# Shaping a minibinder for an RsbRD N-terminal domain

How can a small helical protein cover exposed greasy side chains while accommodating the charges around them? That is the problem posed by this site on a bacterial RsbT co-antagonist protein containing an RsbRD N-terminal domain. All structures and binding effects here are a model's estimates, not measurements.

Target sequence: MNIDAILSEKKDEITKRWIQVVLATYESPAFLGLQKDRFANPIGYTVTDGLGRLLTVLLSGDDLAAAANPLEEIIKIRAVQDFAPSMALSFVFDLKRVVREVLTRAKVDSAVLAGMADFDARVDALMLMAFDLYMASRERLFQVRINELKNGNYILTDKSHCPSAMLRKKLNESAEHHDNLHSST

Starting 65-residue binder: MTEEEKKEKYEEFLRYVKGHTKGFKKALKKIIKNGGSEEELEELFENFEQEMRFLVLLFLIDIQE

Co-folded model of the target and the binder:
């Protein structure tokens, strides 16, 4: 059985493990979970659905342009989150490790594994696409930040101006006004 | 991006907000019913606030030209 047939046979196991790797990068994975309702858990749904769609394109021999939409959806989410750029993108390269772990557990012959070069090259091309999409998303986020500064709004891009932080600030200002005690900041 | 495309993104965003709020209410009911700790409640509220902020940012970057 050639490498392409084996990868197709193992697709569901590879997808499942890849999802686990990506969800493990989040601080509270229990709240993300593997969710079926895209609106109740958009992060978990987008990751789960998107990774499955990416692997389908990678294994199909189709032009990687077909991966652009699911890739962009995942990358946009990770770009607005508090990841270092390498951590936001590393999941693309993690697929190479995940695939090799699955094939090793299936005891695939090392001579058959030598056929992985084309798959690895497609993953590398996907990473270059991911880098471009990440940079575009970061640029748009920067423009959102610029607009917030111009309008005097800081709620979206500065956690110190979120509703709960602003309430604490107002409470501290009230305490300072009353008796000039110290306030926590 | 056309005005029709922006309207579609806004309506999709509103569906995400509605669904996320519904999921939050369901998770909150579960924690209360099961006698959940103050720490579990605090994590739920912090995650809800953080994820709502991400949903707004995702919408804004989608419509940002």
């Amino acid at each position: 059985m050639n490498i392409d047939a084996i990868l197709s046979e193992k697709k569901d196991e590879i997808t499942k493990r890849w999802i686990q790797v990506v969800l493990a990068t989040y601080e509270s994975p229990a709240f993300l979970g593997l969710q079926k309702d895209r609106f109740a858990n958009p992060i978990g749904y987008t990751v789960t659905d998107g990774l499955g769609r990416l692997l389908t394109v990678l294994l199909s021999g189709d032009d990687l342009a077909a991966a652009a939409n699911p890739l962009e959806e995942i990358i946009k989410i990770r770009a607005v989150q508090d990841f270092a750029p390498s951590m936001a993108l590393s999941f693309v390269f993690d697929l190479k490790r995940v695939v090799r772990e699955v094939l090793t557990r299936a005891k695939v012959d090392s001579a058959v594994l030598a056929g992985m070069a084309d798959f690895d090259a497609r993953v590398d091309a996907l990473m270059l696409m991911a880098f471009d999409l990440y940079m575009a998303s970061r640029e748009r986020l920067f423009q959102v930040r610029i607009n917030e500064l111009k309008n005097g709004n800081y709620i979206l891009t500065d956690k110190s101006h979120c509703p709960s932080a602003m309430l604490r600030k107002k409470l501290n200002e009230s305490a300072e006004h009353h008796d000039n005690l110290h306030s926590s900041t | 991006m056309t005005e029709e495309e922006k309207k579609e993104k806004y309506e999709e965003f509103l569906r995400y907000v509605k669904g996320h709020t519904k999921g939050f209410k369901k998770a909150l009911k579960k924690i209360i019913k099961n006698g959940g700790s103050e720490e579990e409640l605090e994590e739920l509220f912090e995650n809800f606030e953080q994820e709502m902020r991400f949903l707004v940012l995702l919408f804004l970057i989608d419509i940002q030209e």

The binder's first helix meets a target loop around Arg38 and Phe39. Its second runs from the target's Phe31, past Ile43 and Val80, to Arg140 and Val144. Each mutant is built from and compared with the working design, the best so far.

## Y16E + F54I

Would the binder bind better or worse after Y16E + F54I? Far worse, the model predicts, and no reliable pose emerges. The binder's Tyr16 had hydrogen-bonded to the target's Arg38 and rested against Phe39 and Pro42, while its Phe54 covered the target's Ile43, Val80 and Gln81. Removing both rings probably strips packing from both helices.

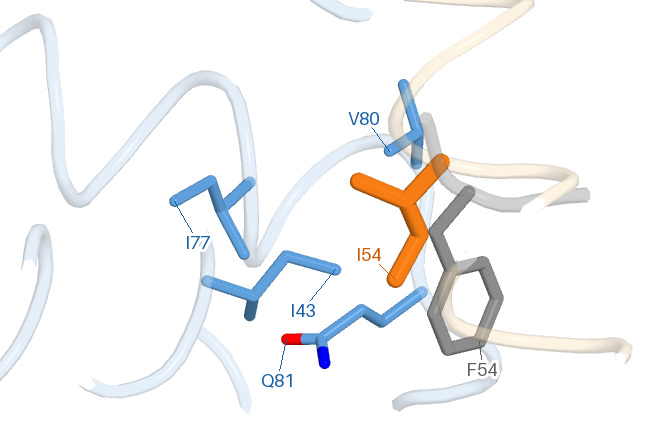
F54I beside the target's Ile43, Ile77, Val80 and Gln81, with the old side chain gray, the new one orange and target residues blue. Dashes in these pictures mark polar contacts in a single prediction; a bond that most other predictions lack is treated as absent in the text.

## H20L + L55V + L60F

Is H20L + L55V + L60F a gain or a loss for binding? Seemingly a gain in the prediction, so this becomes the working design.

The binder's Leu20 keeps histidine's backbone hydrogen bond with the target's Phe39 and trades the bond to Ala40 for packing on Pro42. The shorter Val55 only grazes that proline, and Phe60 sits on the target's Val144, as leucine did. Leucine plausibly suits the proline's nonpolar ring, though no swap is tested alone.

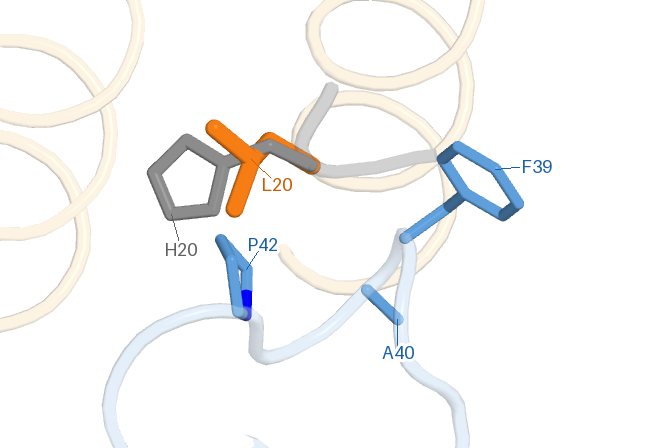
H20L beside the target's Phe39, Ala40 and Pro42.

## L20Y + R53L

Is L20Y + R53L likely to gain or lose affinity? It is likely to lose a great deal. The binder's Tyr20 reaches the target's Asn41, Pro42 and Ile43 backbone, and Leu53 finds the target's Leu156, where arginine had no steady partner.

But the pose shifts, breaking position 20's backbone bond with the target's Phe39 and parting the binder's Tyr16 from Arg38. The new contacts seem a poor exchange for that hold on the loop.

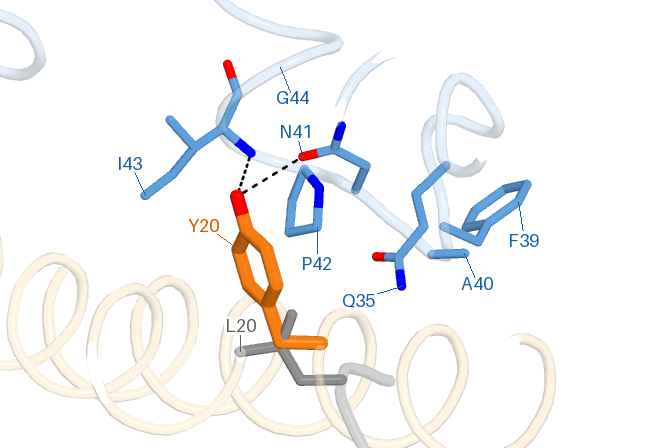
L20Y beside the target's Phe39, Asn41, Pro42 and Ile43.

## R15Q + Y16F + Q50K

What does R15Q + Y16F + Q50K do to binding? It weakens predicted binding. The binder's Gln15 still lies on the target's Phe39. Phe16 preserves tyrosine's packing but lacks the hydroxyl to bond with the target's Arg38. Lys50 merely brushes the target's Glu27 and Ile43, whereas glutamine packed on Tyr26 and Ile43. Either loss could explain the decline.

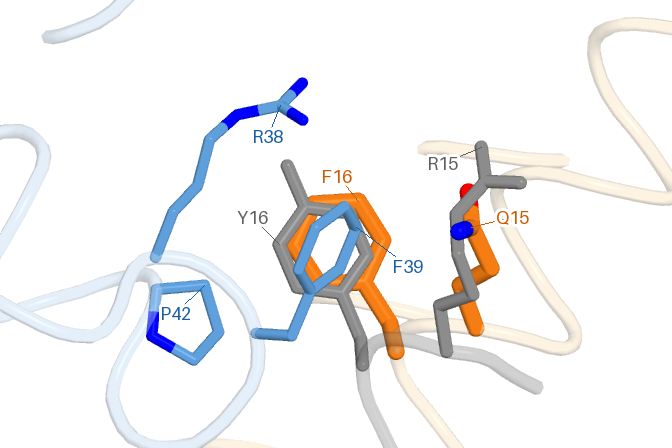
Y16F and R15Q beside the target's Arg38, Phe39 and Pro42.

## E43Q + D62N

How does E43Q + D62N affect the favorability of binding? It is essentially unchanged in the model, and the working design stays. The binder's Gln43 leans on the target's Phe31 as glutamate did. Asn62 gives up aspartate's salt bridge with the target's Arg140 and finds no lasting replacement. Neither charge appears essential, perhaps because water competes for these polar groups.

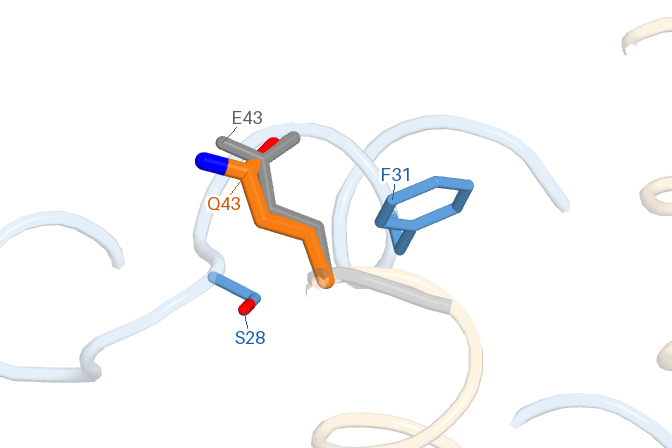
E43Q beside the target's Ser28 and Phe31.

## E43N + L44W + E46K

Is binding stronger or weaker with E43N + L44W + E46K? Much weaker, by prediction, with no dependable placement of the binder. Its Glu43 and Leu44 had packed on the target's Phe31, and its Glu46 had hydrogen-bonded to Ser28 near the target's Glu27. Lysine should relieve that charge repulsion, but tryptophan may crowd Phe31 and the short asparagine may not reach it.

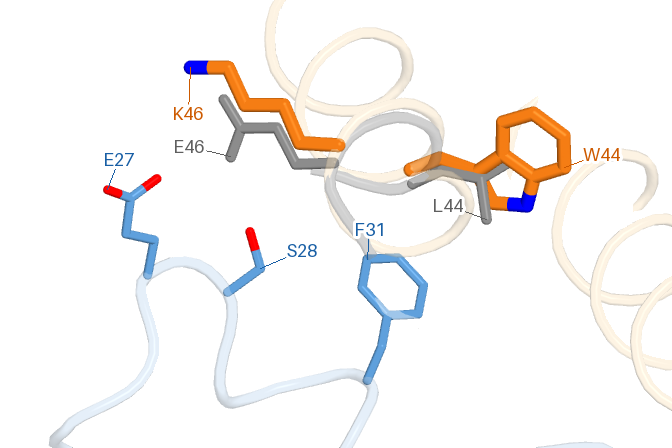
E46K and L44W, laid onto the working design's pose, beside the target's Glu27, Ser28 and Phe31.

## E51H + F60E

Does E51H + F60E make the binder bind better or worse? Far worse, according to the model. The binder's His51 keeps glutamate's packing on the target's Asn41, Pro42 and Ile43 and its bond to the Ile43 backbone, even adding one to Asn41. Glu60 still touches the target's Val144.

These contacts leave the drop largely unexplained. An acid at 60 may sit badly near the target's Glu148, and the binder's Phe54 and Leu57 lose some packing.

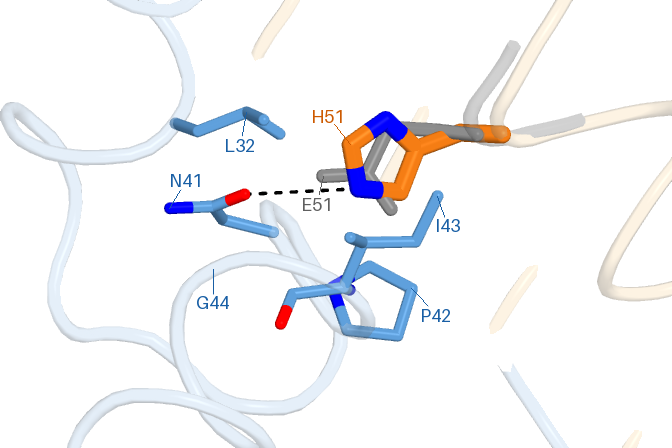
E51H beside the target's Asn41, Pro42, Ile43 and Gly44.

## E51T + F60L

Would you call E51T + F60L a gain or a loss? Seemingly a large loss of predicted binding. The binder's Thr51 touches only the target's Pro42, losing the hydrogen bond to the Ile43 backbone. The pose moves, and the binder's Glu43 and Leu44 leave the target's Phe31. Leu60 stays on the target's Val144 and restores the starting residue, so the short threonine is the likelier cause.

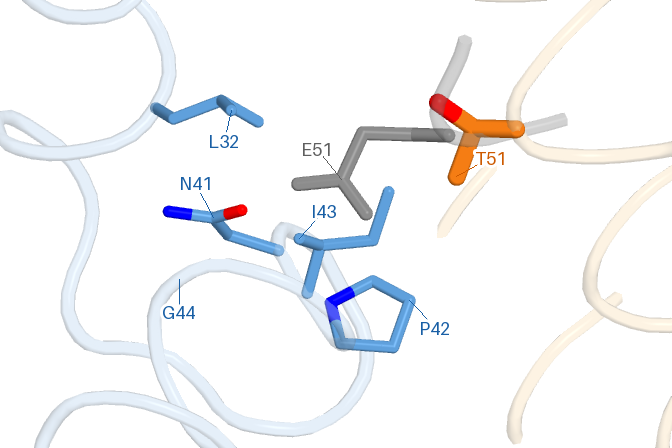
E51T beside the target's Asn41, Pro42, Ile43 and Gly44.

## G19W + N47Y + D62Y

Should affinity rise or fall with G19W + N47Y + D62Y? It is expected to fall sharply, and the model cannot settle on a pose. The binder's Gly19 had skimmed the target's Phe39 and Ala40, its Asn47 had packed on Phe31, and its Asp62 had paired with Arg140. Large rings may not fit, particularly where glycine left the helix close to the target loop.

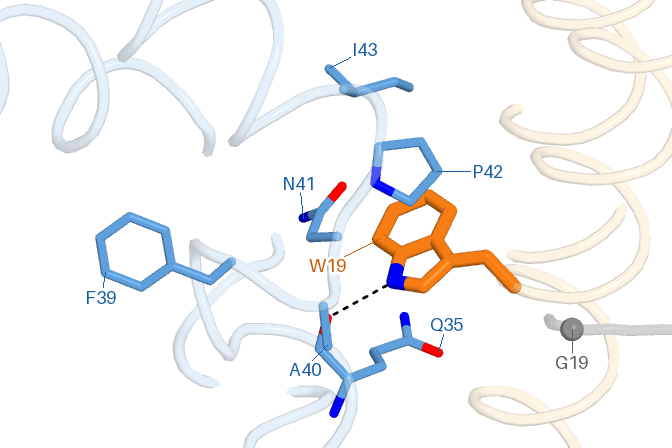
G19W beside the target's Phe39, Ala40, Asn41 and Pro42.

## N47P + V55T

What happens to binding with N47P + V55T? It weakens greatly in the prediction. The binder's Pro47 keeps contact with the target's Phe31 and adds Ser28, while Thr55 grazes Pro42 as valine did. Proline lacks the backbone NH that a helix needs, so distortion may be why the binder's Glu43 leaves the target's Phe31 and its Phe54 leaves Pro42.

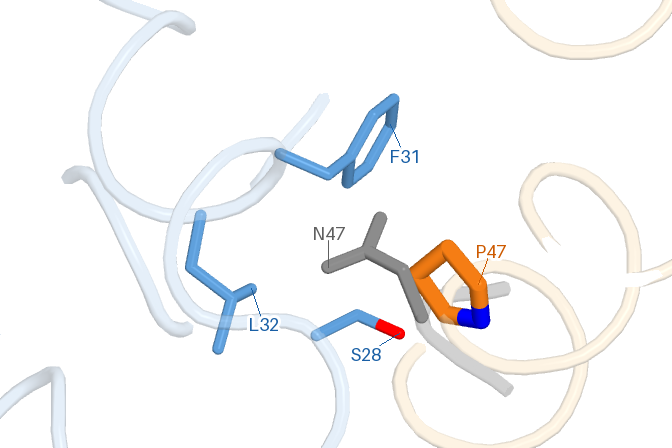
N47P beside the target's Ser28, Phe31 and Leu32.

## R15W + V55F

How does the favorability of binding respond to R15W + V55F? The computed favorability drops steeply, with no trustworthy pose. The binder's Arg15 had lain against the target's Phe39, and its Val55 only just reached Pro42. Light contact need not mean spare room, and rigid rings at these positions could push the binder off the loop.

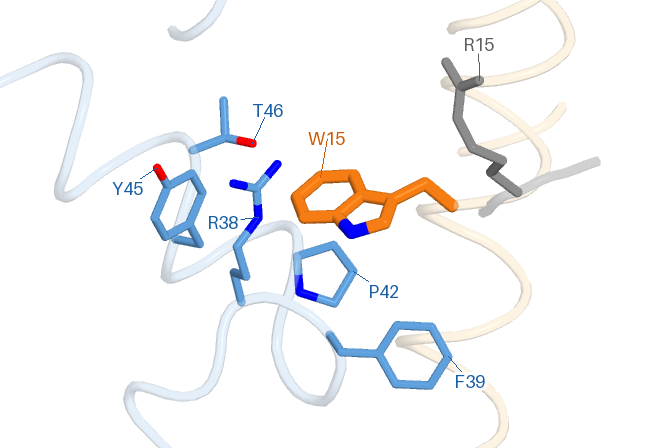
R15W beside the target's Arg38, Phe39 and Pro42.

## N47G + E51S

Which word fits N47G + E51S, stronger or weaker? Weaker, by a wide predicted margin. The binder's Gly47 makes a backbone hydrogen bond to the target's Ser28 but abandons Phe31. Ser51 retains only the target's Pro42 and, like threonine, misses the Ile43 backbone. Both swaps remove reach, and glycine may also loosen the helix.

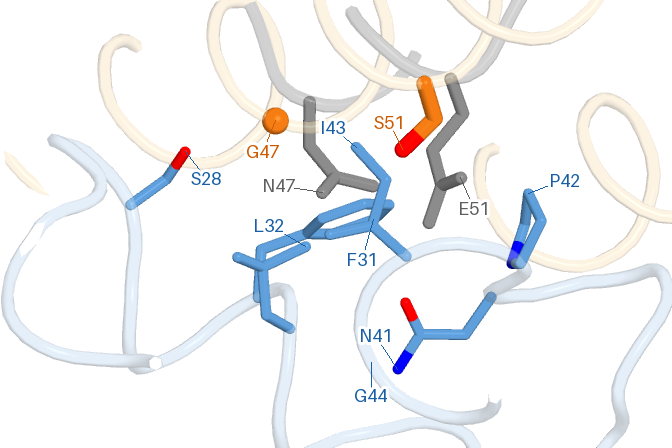
E51S and N47G beside the target's Ser28, Phe31, Pro42 and Ile43.

## F60K + Q64V

Will binding be better or worse after F60K + Q64V? Better, the model predicts, and both swaps enter the working design. The binder's Lys60 keeps the packing on the target's Val144 and adds a salt bridge with Glu148, putting both its hydrocarbon stem and charged tip to use.

The binder's Val64 retains glutamine's contacts with the target's Gln143 and Val144, and gains packing and a backbone hydrogen bond with Arg140. Either swap, or both, could supply the benefit.

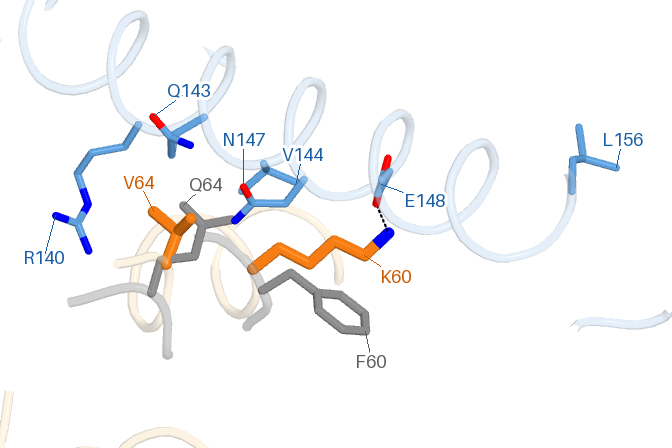
Q64V and F60K beside the target's Arg140, Gln143, Val144 and Glu148.

## Y16E + A27E + Q50E

Does Y16E + A27E + Q50E amount to a gain or a loss? Seemingly a heavy loss, with no convincing modelled pose. The binder's Tyr16 had gripped the target's Arg38, Phe39 and Pro42, its Gln50 had packed on Ile43, and its Ala27 had no stable contact. Both mutants carrying Glu16 lose their pose, suggesting that a charge complementary to the target's Arg38 cannot replace the ring.

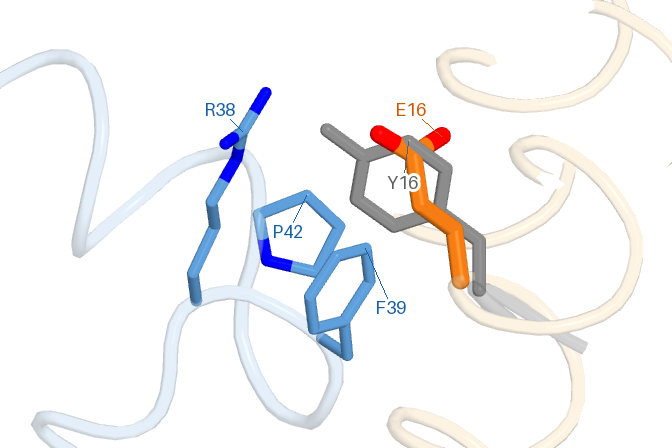
Y16E, laid onto the working design's pose, beside the target's Arg38, Phe39 and Pro42.

## N47E + Q50F + K60H

Is affinity likely to be gained or lost with N47E + Q50F + K60H? Lost, and predicted to be far lower. The binder's Glu47 stays on the target's Phe31, and Phe50 extends from Ile43 to Tyr26 and Gln81. However, His60 keeps the target's Val144 without the Glu148 salt bridge, and the binder's Glu43 and Leu57 lose their contacts. The broader packing at 50 apparently cannot compensate.

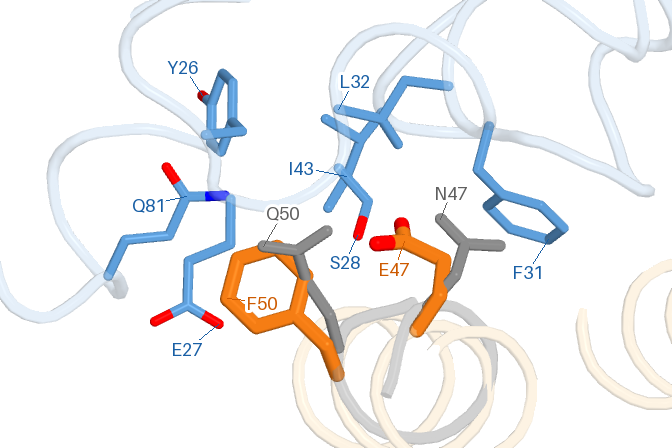
Q50F and N47E beside the target's Tyr26, Phe31, Ile43 and Gln81.

## E46K + Q50E + E51S

What effect does E46K + Q50E + E51S have on binding? It weakens modelled binding severely. The binder's Lys46 turns repulsion from the target's Glu27 into a salt bridge, but Glu50 brings a new negative charge there and stops packing on Ile43. Ser51 hardly reaches the target's Ile43 and again loses the bond to its backbone. These losses probably outweigh the new pair.

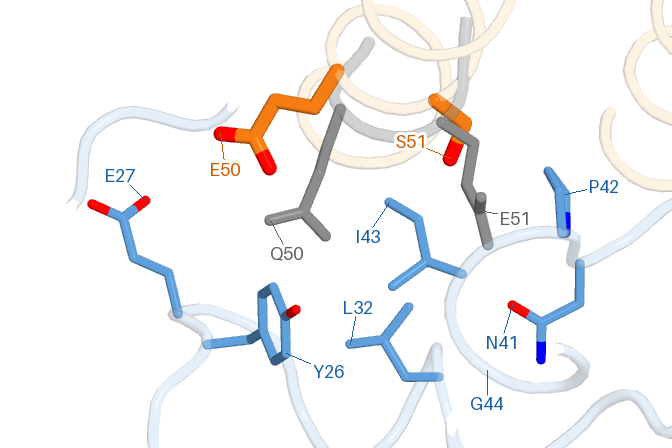
E51S and Q50E beside the target's Glu27, Asn41, Pro42 and Ile43.

## The resulting design

The best design carries H20L + L55V + L60K + Q64V relative to the start. It is predicted to bind far better, with a confidently modelled interface.

Final sequence: MTEEEKKEKYEEFLRYVKGLTKGFKKALKKIIKNGGSEEELEELFENFEQEMRFVVLLFKIDIVE

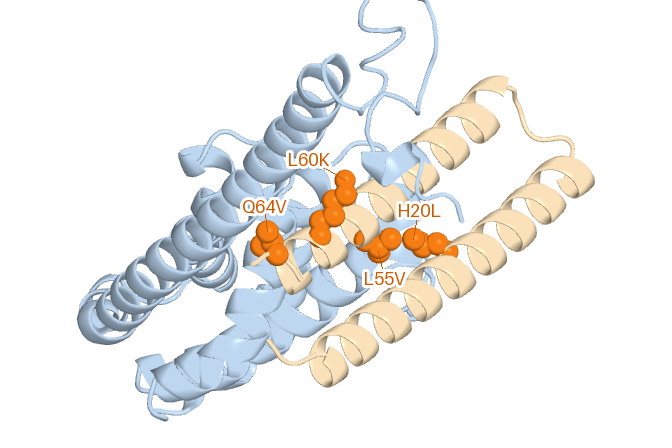
The final complex, with the target pale blue, the binder pale orange and side chains that differ from the start as orange spheres.

## What this target wants

The predictions favor a close hold on the target's Arg38 to Ile43 stretch. On the binder, that means tyrosine at 16 for packing and hydrogen bonding, leucine at 20 against the target's Pro42, and a side chain at 51 that reaches the Ile43 backbone, with glutamate the best supported.

The binder's Phe54, Leu57 and Ile61 provide nonpolar cover around the target's Val80, while its Glu43, Leu44 and Asn47 meet Phe31. Near the binder's end, the model favors Lys60 spanning the target's Val144 and Glu148, together with Val64 against Arg140. The binder's charges at 43 and 62 appear dispensable.

The predictions discourage bulky rings at binder positions 15, 19, 20, 44 and 55, proline or glycine at 47, short side chains at 51, and acids at 16, 50 and 60. Because these swaps all come in combinations, each warning remains an inference.